Fitting a minibinder to the helical surface of CbpM

This site on CbpM, a chaperone modulatory protein from Escherichia coli, mixes two kinds of chemistry. Its helices expose leucine, valine and methionine side chains, while charged residues and bare backbone lie beside them. A binder has to cover the greasy surface without leaving those polar groups cut off from both water and partners.

The target sequence is: MANVTVTFTITEFCLHTGISEEELNEIVGLGVVEPSEIQETTWVFDDHAAIVVQRAVRLRHELALDWPGIAVALTLMDDIAHLKQENRLLRQRLSRFVAHP

The starting minibinder, 90 residues with four helices, is: MMDLEFMGRRSLEALLPFARFVAGNLDLAERLVRIFGVTDPEEIRTLAEIMARRPEDLAKRIEYFLRNPGPNGQDPTPLESAFYRRRARR

Computed backbone of the complex, before any changes:
Amino acid sequence: MANVTVTFTITEFCLHTGISEEELNEIVGLGVVEPSEIQETTWVFDDHAAIVVQRAVRLRHELALDWPGIAVALTLMDDIAHLKQENRLLRQRLSRFVAHP
Amino acid sequence: MMDLEFMGRRSLEALLPFARFVAGNLDLAERLVRIFGVTDPEEIRTLAEIMARRPEDLAKRIEYFLRNPGPNGQDPTPLESAFYRRRARR
């Protein structure tokens, strides 16, 4: 969907998202976020990655979890998104049988 | 889903206790569903019950990869992990 690329260096990304470079290193290792380009040990991140990390930071505040806990929570929330879509479709099919007089 | 195959040992060891803690914890599952933005009480219960089972599967997969490191070695750095995940995604 996005066809305009906004990219960040590590320093810019940390300033934009409000995390430290040490935290960024940790959450990349946990698979929470991935750089858009890896060149000569230099990480470059895009705006999608920023959205992911900002969501992760918000969840950390709400759940009071450390980064490994947030990584697990994010994985489960991705599962919720898929299950919610399936559940909505199933309810639409069932409501046709119940609501149709 | 996390690409556990390319994750370093330290990261896998850090994830495992959390995956086990969440498994079967319906209260935490409901809290996560609500934080995702689901408001219908019946939907919250349904999703939370399903979600409470999934961390047990995640924990088993983490244990598997701790015993069976991926093709990129036993303990890649975060940068190496990201690089390998990116190559495999195609």
């Amino acid at each position: 969907m996005a066809n305009v690329t906004v990219t960040f260096t590590i320093t810019e990304f940390c300033l934009h998202t409000g995390i430290s470079e040490e935290e960024l290193n940790e959450i990349v290792g946990l698979g929470v976020v991935e750089p858009s380009e890896i060149q000569e040990t230099t990480w470059v991140f895009d705006d999608h990655a920023a959205i992911v990390v900002q969501r992760a930071v918000r969840l950390r505040h709400e759940l009071a979890l450390d980064w490994p806990g947030i990584a697990v929570a994010l994985t489960l929330m991705d599962d919720i998104a898929h299950l919610k879509q399936e559940n909505r479709l199933l309810r639409q099919r069932l409501s046709r049988f119940v609501a149709h007089p | 889903m996390m690409d556990l195959e390319f994750m370093g040992r330290r990261s896998l060891e850090a994830l495992l206790p959390f995956a086990r803690f969440v498994a079967g914890n319906l209260d935490l599952a409901e809290r996560l569903v609500r934080i995702f933005g689901v408001t219908d009480p019946e939907e919250i219960r349904t999703l939370a019950e399903i979600m409470a089972r999934r961390p047990e599967d995640l924990a088993k997969r983490i244990e598997y990869f701790l015993r069976n490191p991926g093709p990129n070695g036993q303990d890649p750095t975060p940068l190496e992990s990201a690089f390998y995940r990116r190559r495999a995604r195609r």

Every structure and outcome here is computed, not measured. Each design makes one edit to the template, meaning the best design so far, which is initially the starting sequence. Residues belong to the binder unless marked as the target's.

The binder bearing M2H is predicted to stick to the target worse than the template. In the opening loop, M2 rests against target A71 and T75, whereas histidine finds no lasting partner. A flexible, nonpolar chain probably suits this patch better than a polar ring. M2 stays.

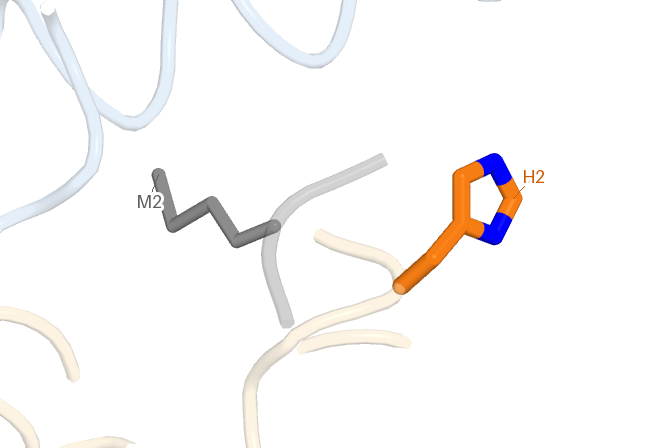
M2H, with the old binder overlaid on the new pose, the old side chain gray and the new one orange; target residues, blue in other close-ups, are too distant to draw. In every panel, a dashed line is a polar contact in that particular model; the description keeps to bonds found in a majority of the models.

With R86L, in helix 4, predicted affinity stays near the template's. Arginine makes a hydrogen bond to the backbone of target S36, and leucine instead lies against target P35 and I38. The nonpolar contact may offset the lost bond. The template keeps R86.

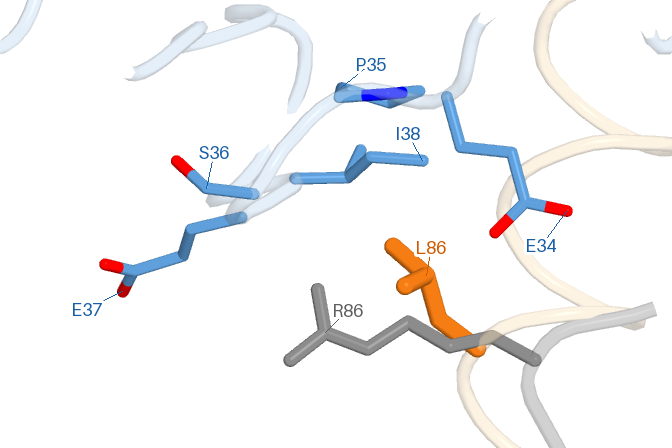
R86L beside target E34, P35, S36, E37 and I38.

L79P, also in helix 4, makes modelled binding deteriorate. Leucine touches target I38, T41 and W43, while proline touches target T41, T42 and W43. Since contact persists, the cost may come from proline's ring constraining the backbone, right next to P78. The edit is dropped.

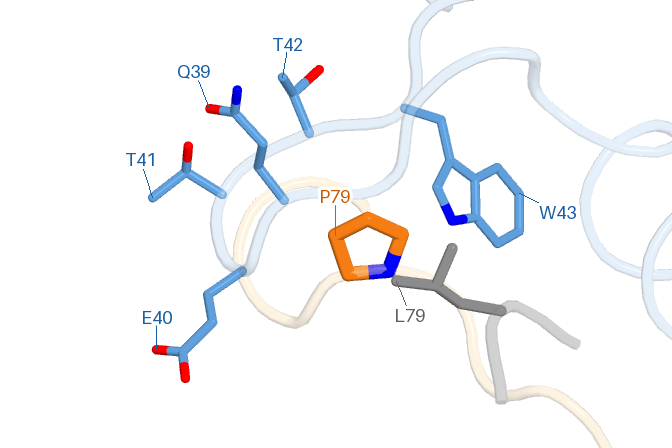
L79P near target T41, T42 and W43, with the old binder overlaid on the new pose.

The F36M variant is computed to bind better than the template. From helix 2, phenylalanine meets target M77, I80, A81 and K84. Methionine keeps all but the lysine, while L47 gains contact with target I80 and M51 with target M77. A slimmer, more pliable side chain may let these neighbors settle against the target helix. This design becomes the template.

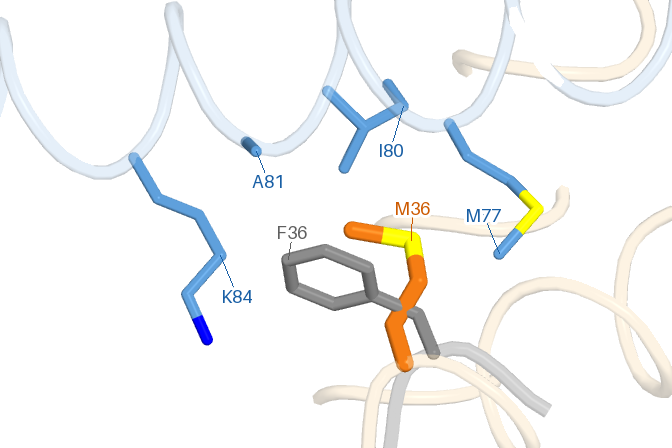
F36M with target M77, I80, A81 and K84.

Judged against that template, M1S confers improved predicted binding. At the tip of the opening loop, methionine only grazes target T75, and serine only grazes target T75 and D79. Such faint contacts do not explain the gain. M1S is carried forward with F36M.

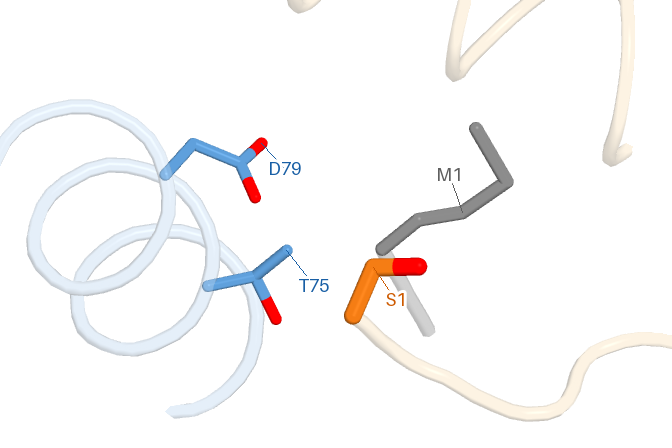
M1S near target T75 and D79.

I35L, in helix 2, is expected to leave binding about as it is. Isoleucine reaches target L59, L63 and M77, but leucine, branching farther from the backbone, keeps only target L63. A new backbone hydrogen bond between S1 and target D79 may compensate. I35 stays.

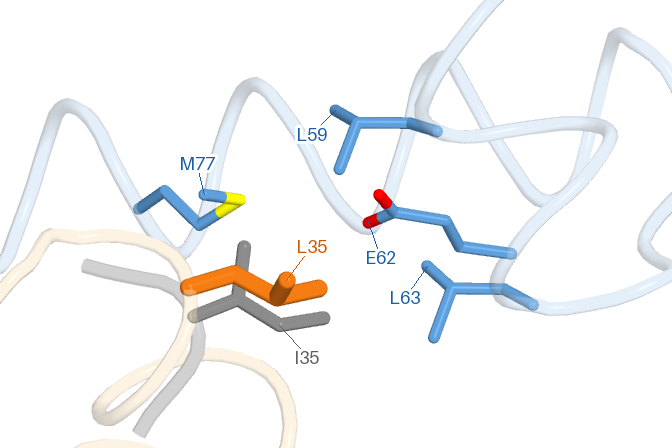
I35L with target L59, E62, L63 and M77.

The binder bearing A82L is predicted to hold the target less well than the template. Alanine in helix 4 sits against target P35, and leucine adds target V28, E34 and W43. However, P78, a turn away, loses target N25 and V28. The added bulk seems to displace a neighbor, so the template keeps alanine.

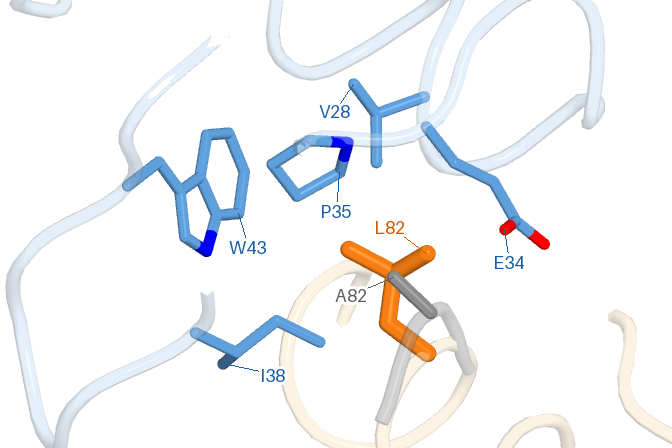
A82L among target V28, E34, P35, I38 and W43.

With L79M, the template's computed affinity is retained. Leucine here contacts target I38 and W43. Methionine keeps the tryptophan and shifts toward target T41 and T42, apparently an even trade between similarly sized nonpolar chains. The template is unchanged.

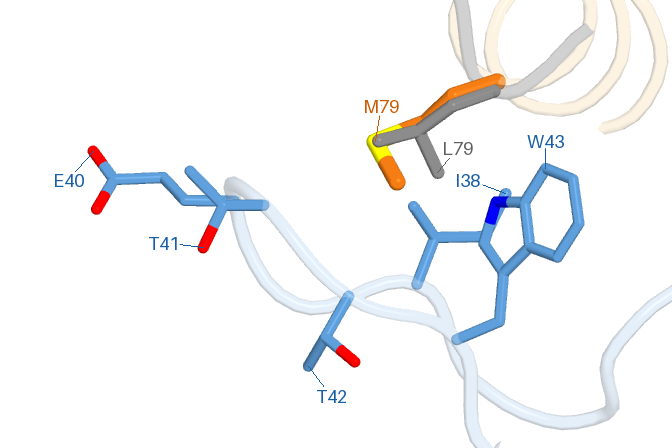
L79M with target I38, T41, T42 and W43.

F18A, in helix 1, improves modelled binding over the template. The phenyl ring lies across target L65, G69 and V72, while alanine touches only target P68. With the ring gone, V22 reaches target V72 and L28 reaches target L63 and L65. Removing bulk plausibly lets other side chains take over this surface with a better fit. F18A joins the template.

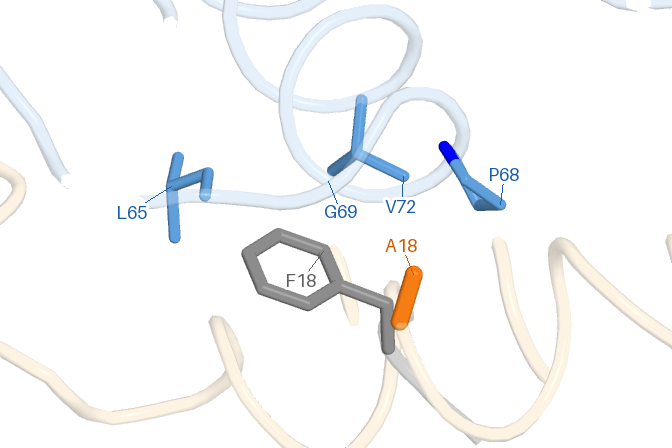
F18A with target L65, P68, G69 and V72.

The L79A variant is computed to bind about as well as this new template. Leucine now contacts just target W43, and alanine does the same, suggesting that the rest of the leucine contributes little. The edit is not kept.

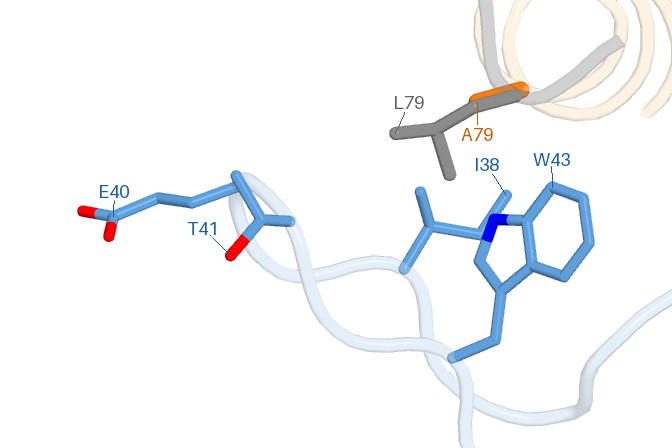
L79A near target I38, E40, T41 and W43.

Judged against the template, M51W in helix 3 diminishes predicted binding. Methionine nestles against target L76, M77 and I80. Tryptophan gives up target M77 and spreads to target D79 and L83, while E43 loses its salt bridge to target K84. The large, rigid ring may disturb how the helices meet. M51 stays.

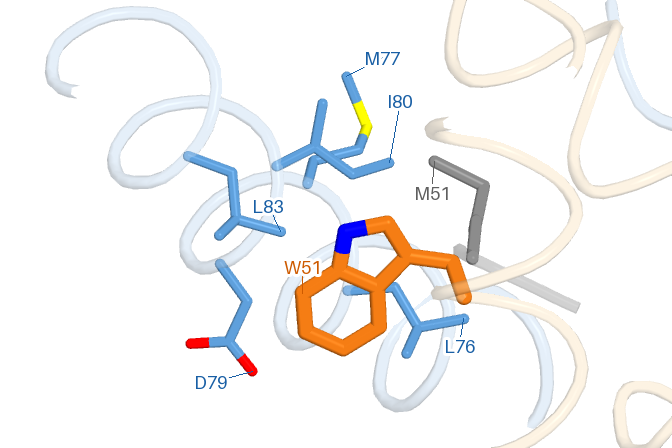
M51W with target L76, M77, D79, I80 and L83.

M7T is expected to weaken binding. Methionine extends from the opening loop to target L30, whereas threonine merely brushes target G29. The shorter, more polar side chain probably cannot cover that leucine, and the template keeps M7.

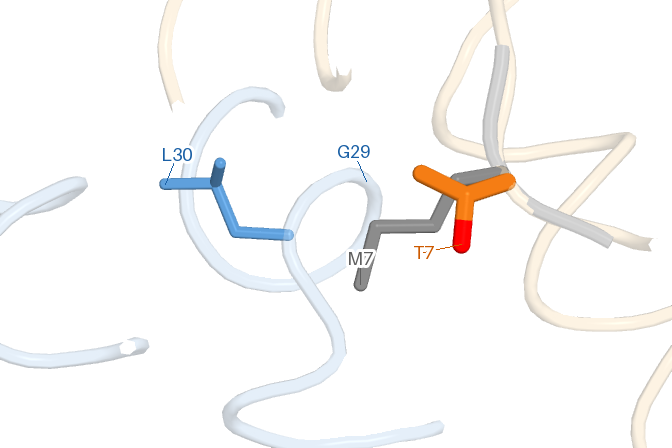
M7T beside target G29 and L30.

The binder bearing L79K is predicted to stick about as well as the template. Like leucine, lysine leans on target W43, presumably using its hydrocarbon stem while its charge stays in water. L79 remains, though methionine, alanine and lysine are all tolerated here, which points to the backbone as proline's difficulty.

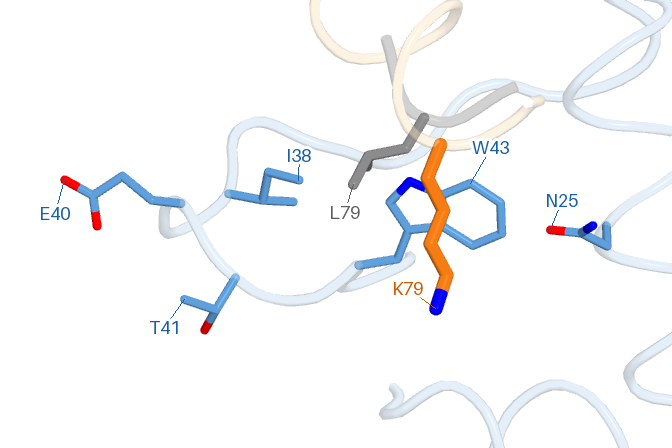
L79K near target N25, I38, E40, T41 and W43.

With P55A, in helix 3, predicted affinity is essentially retained. Both residues touch target L76, so a small nonpolar group seems sufficient. M2 loses target A71 and T75 here without an overall penalty, a caution against blaming the M2H result on those contacts alone. P55 stays.

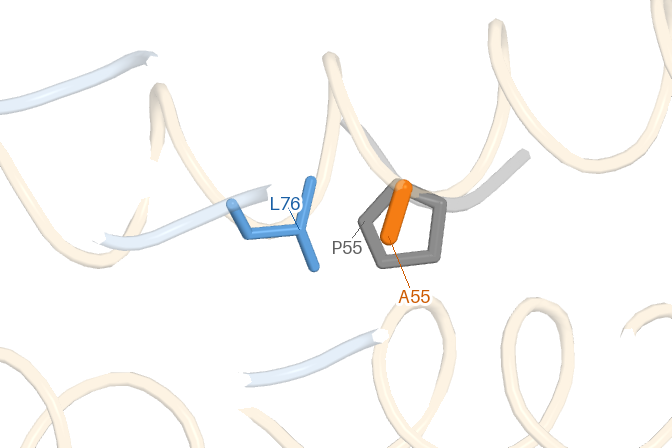
P55A beside target L76.

With S11D, in helix 1, modelled binding holds steady. In the template, serine only skims target G29 and L30, and aspartate sits more closely against both. The cost of partly shielding a charge from water may cancel the closer fit. The edit is set aside.

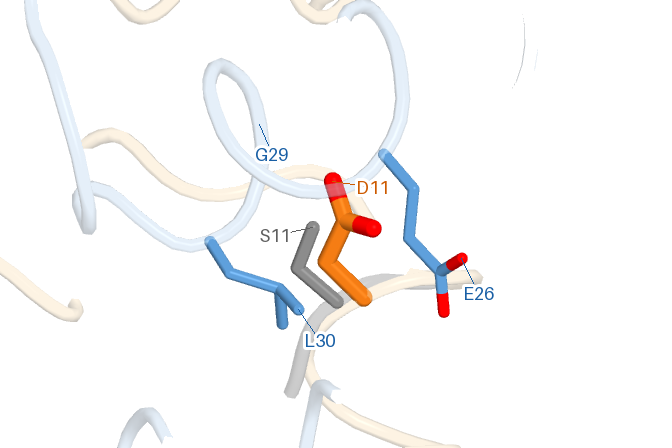
S11D with target E26, G29 and L30.

The A14F variant is computed to be roughly equivalent to the template in binding. From helix 1, both alanine and phenylalanine contact target P68. The ring appears to have room but finds no further partner, and alanine stays.

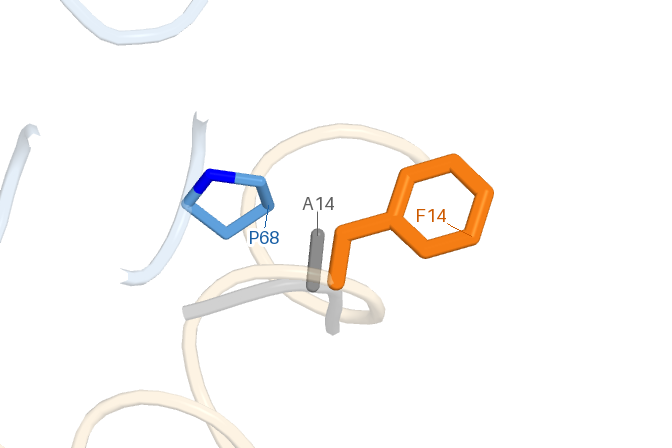
A14F beside target P68.

The best design of the series carries M1S, F18A and F36M. It is predicted to bind far better than the start, and its interface is modelled with confidence.

Its sequence is: SMDLEFMGRRSLEALLPAARFVAGNLDLAERLVRIMGVTDPEEIRTLAEIMARRPEDLAKRIEYFLRNPGPNGQDPTPLESAFYRRRARR

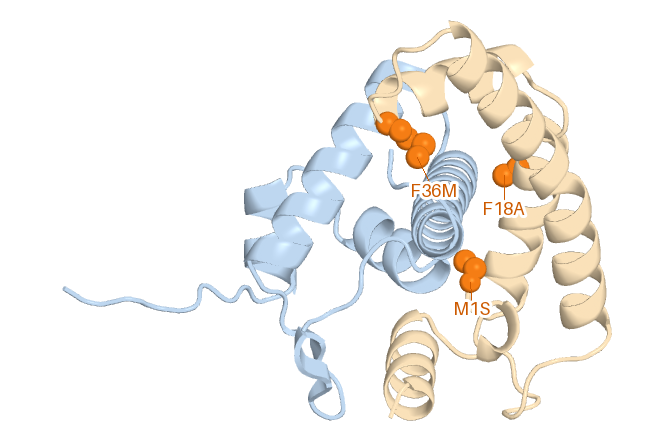
The final complex, with the target pale blue, the binder pale orange and the side chains at M1S, F18A and F36M as orange spheres.

The predictions favor a binder that covers CbpM's helices with well-fitted aliphatic side chains. M36, L47, I50 and M51 cover the stretch from target L76 to K84, with methionine preferred over the aromatic tried at both 36 and 51. L28, L32 and I35 cover the patch around target L59 and L63. The opening loop does better with methionine at 2 and 7 than with the polar replacements tried, while position 1 prefers serine for unclear reasons. Positions 18 and 82 favor alanine, apparently because it leaves room for neighbors.

Around this nonpolar surface, the model pairs E43 with target K84, R54 with target D79, and R85 and R89 with target E34, though no edit tests these pairs directly. Positions 11, 14, 35, 55 and 86 accept the substitutions tried, and 79 accepts varied sizes and even a charge. The predictions argue against proline at 79, against polar substitutes for M2 and M7, and against extra bulk at 18, 36, 51 and 82, where touching more of the target does not bring better predicted binding.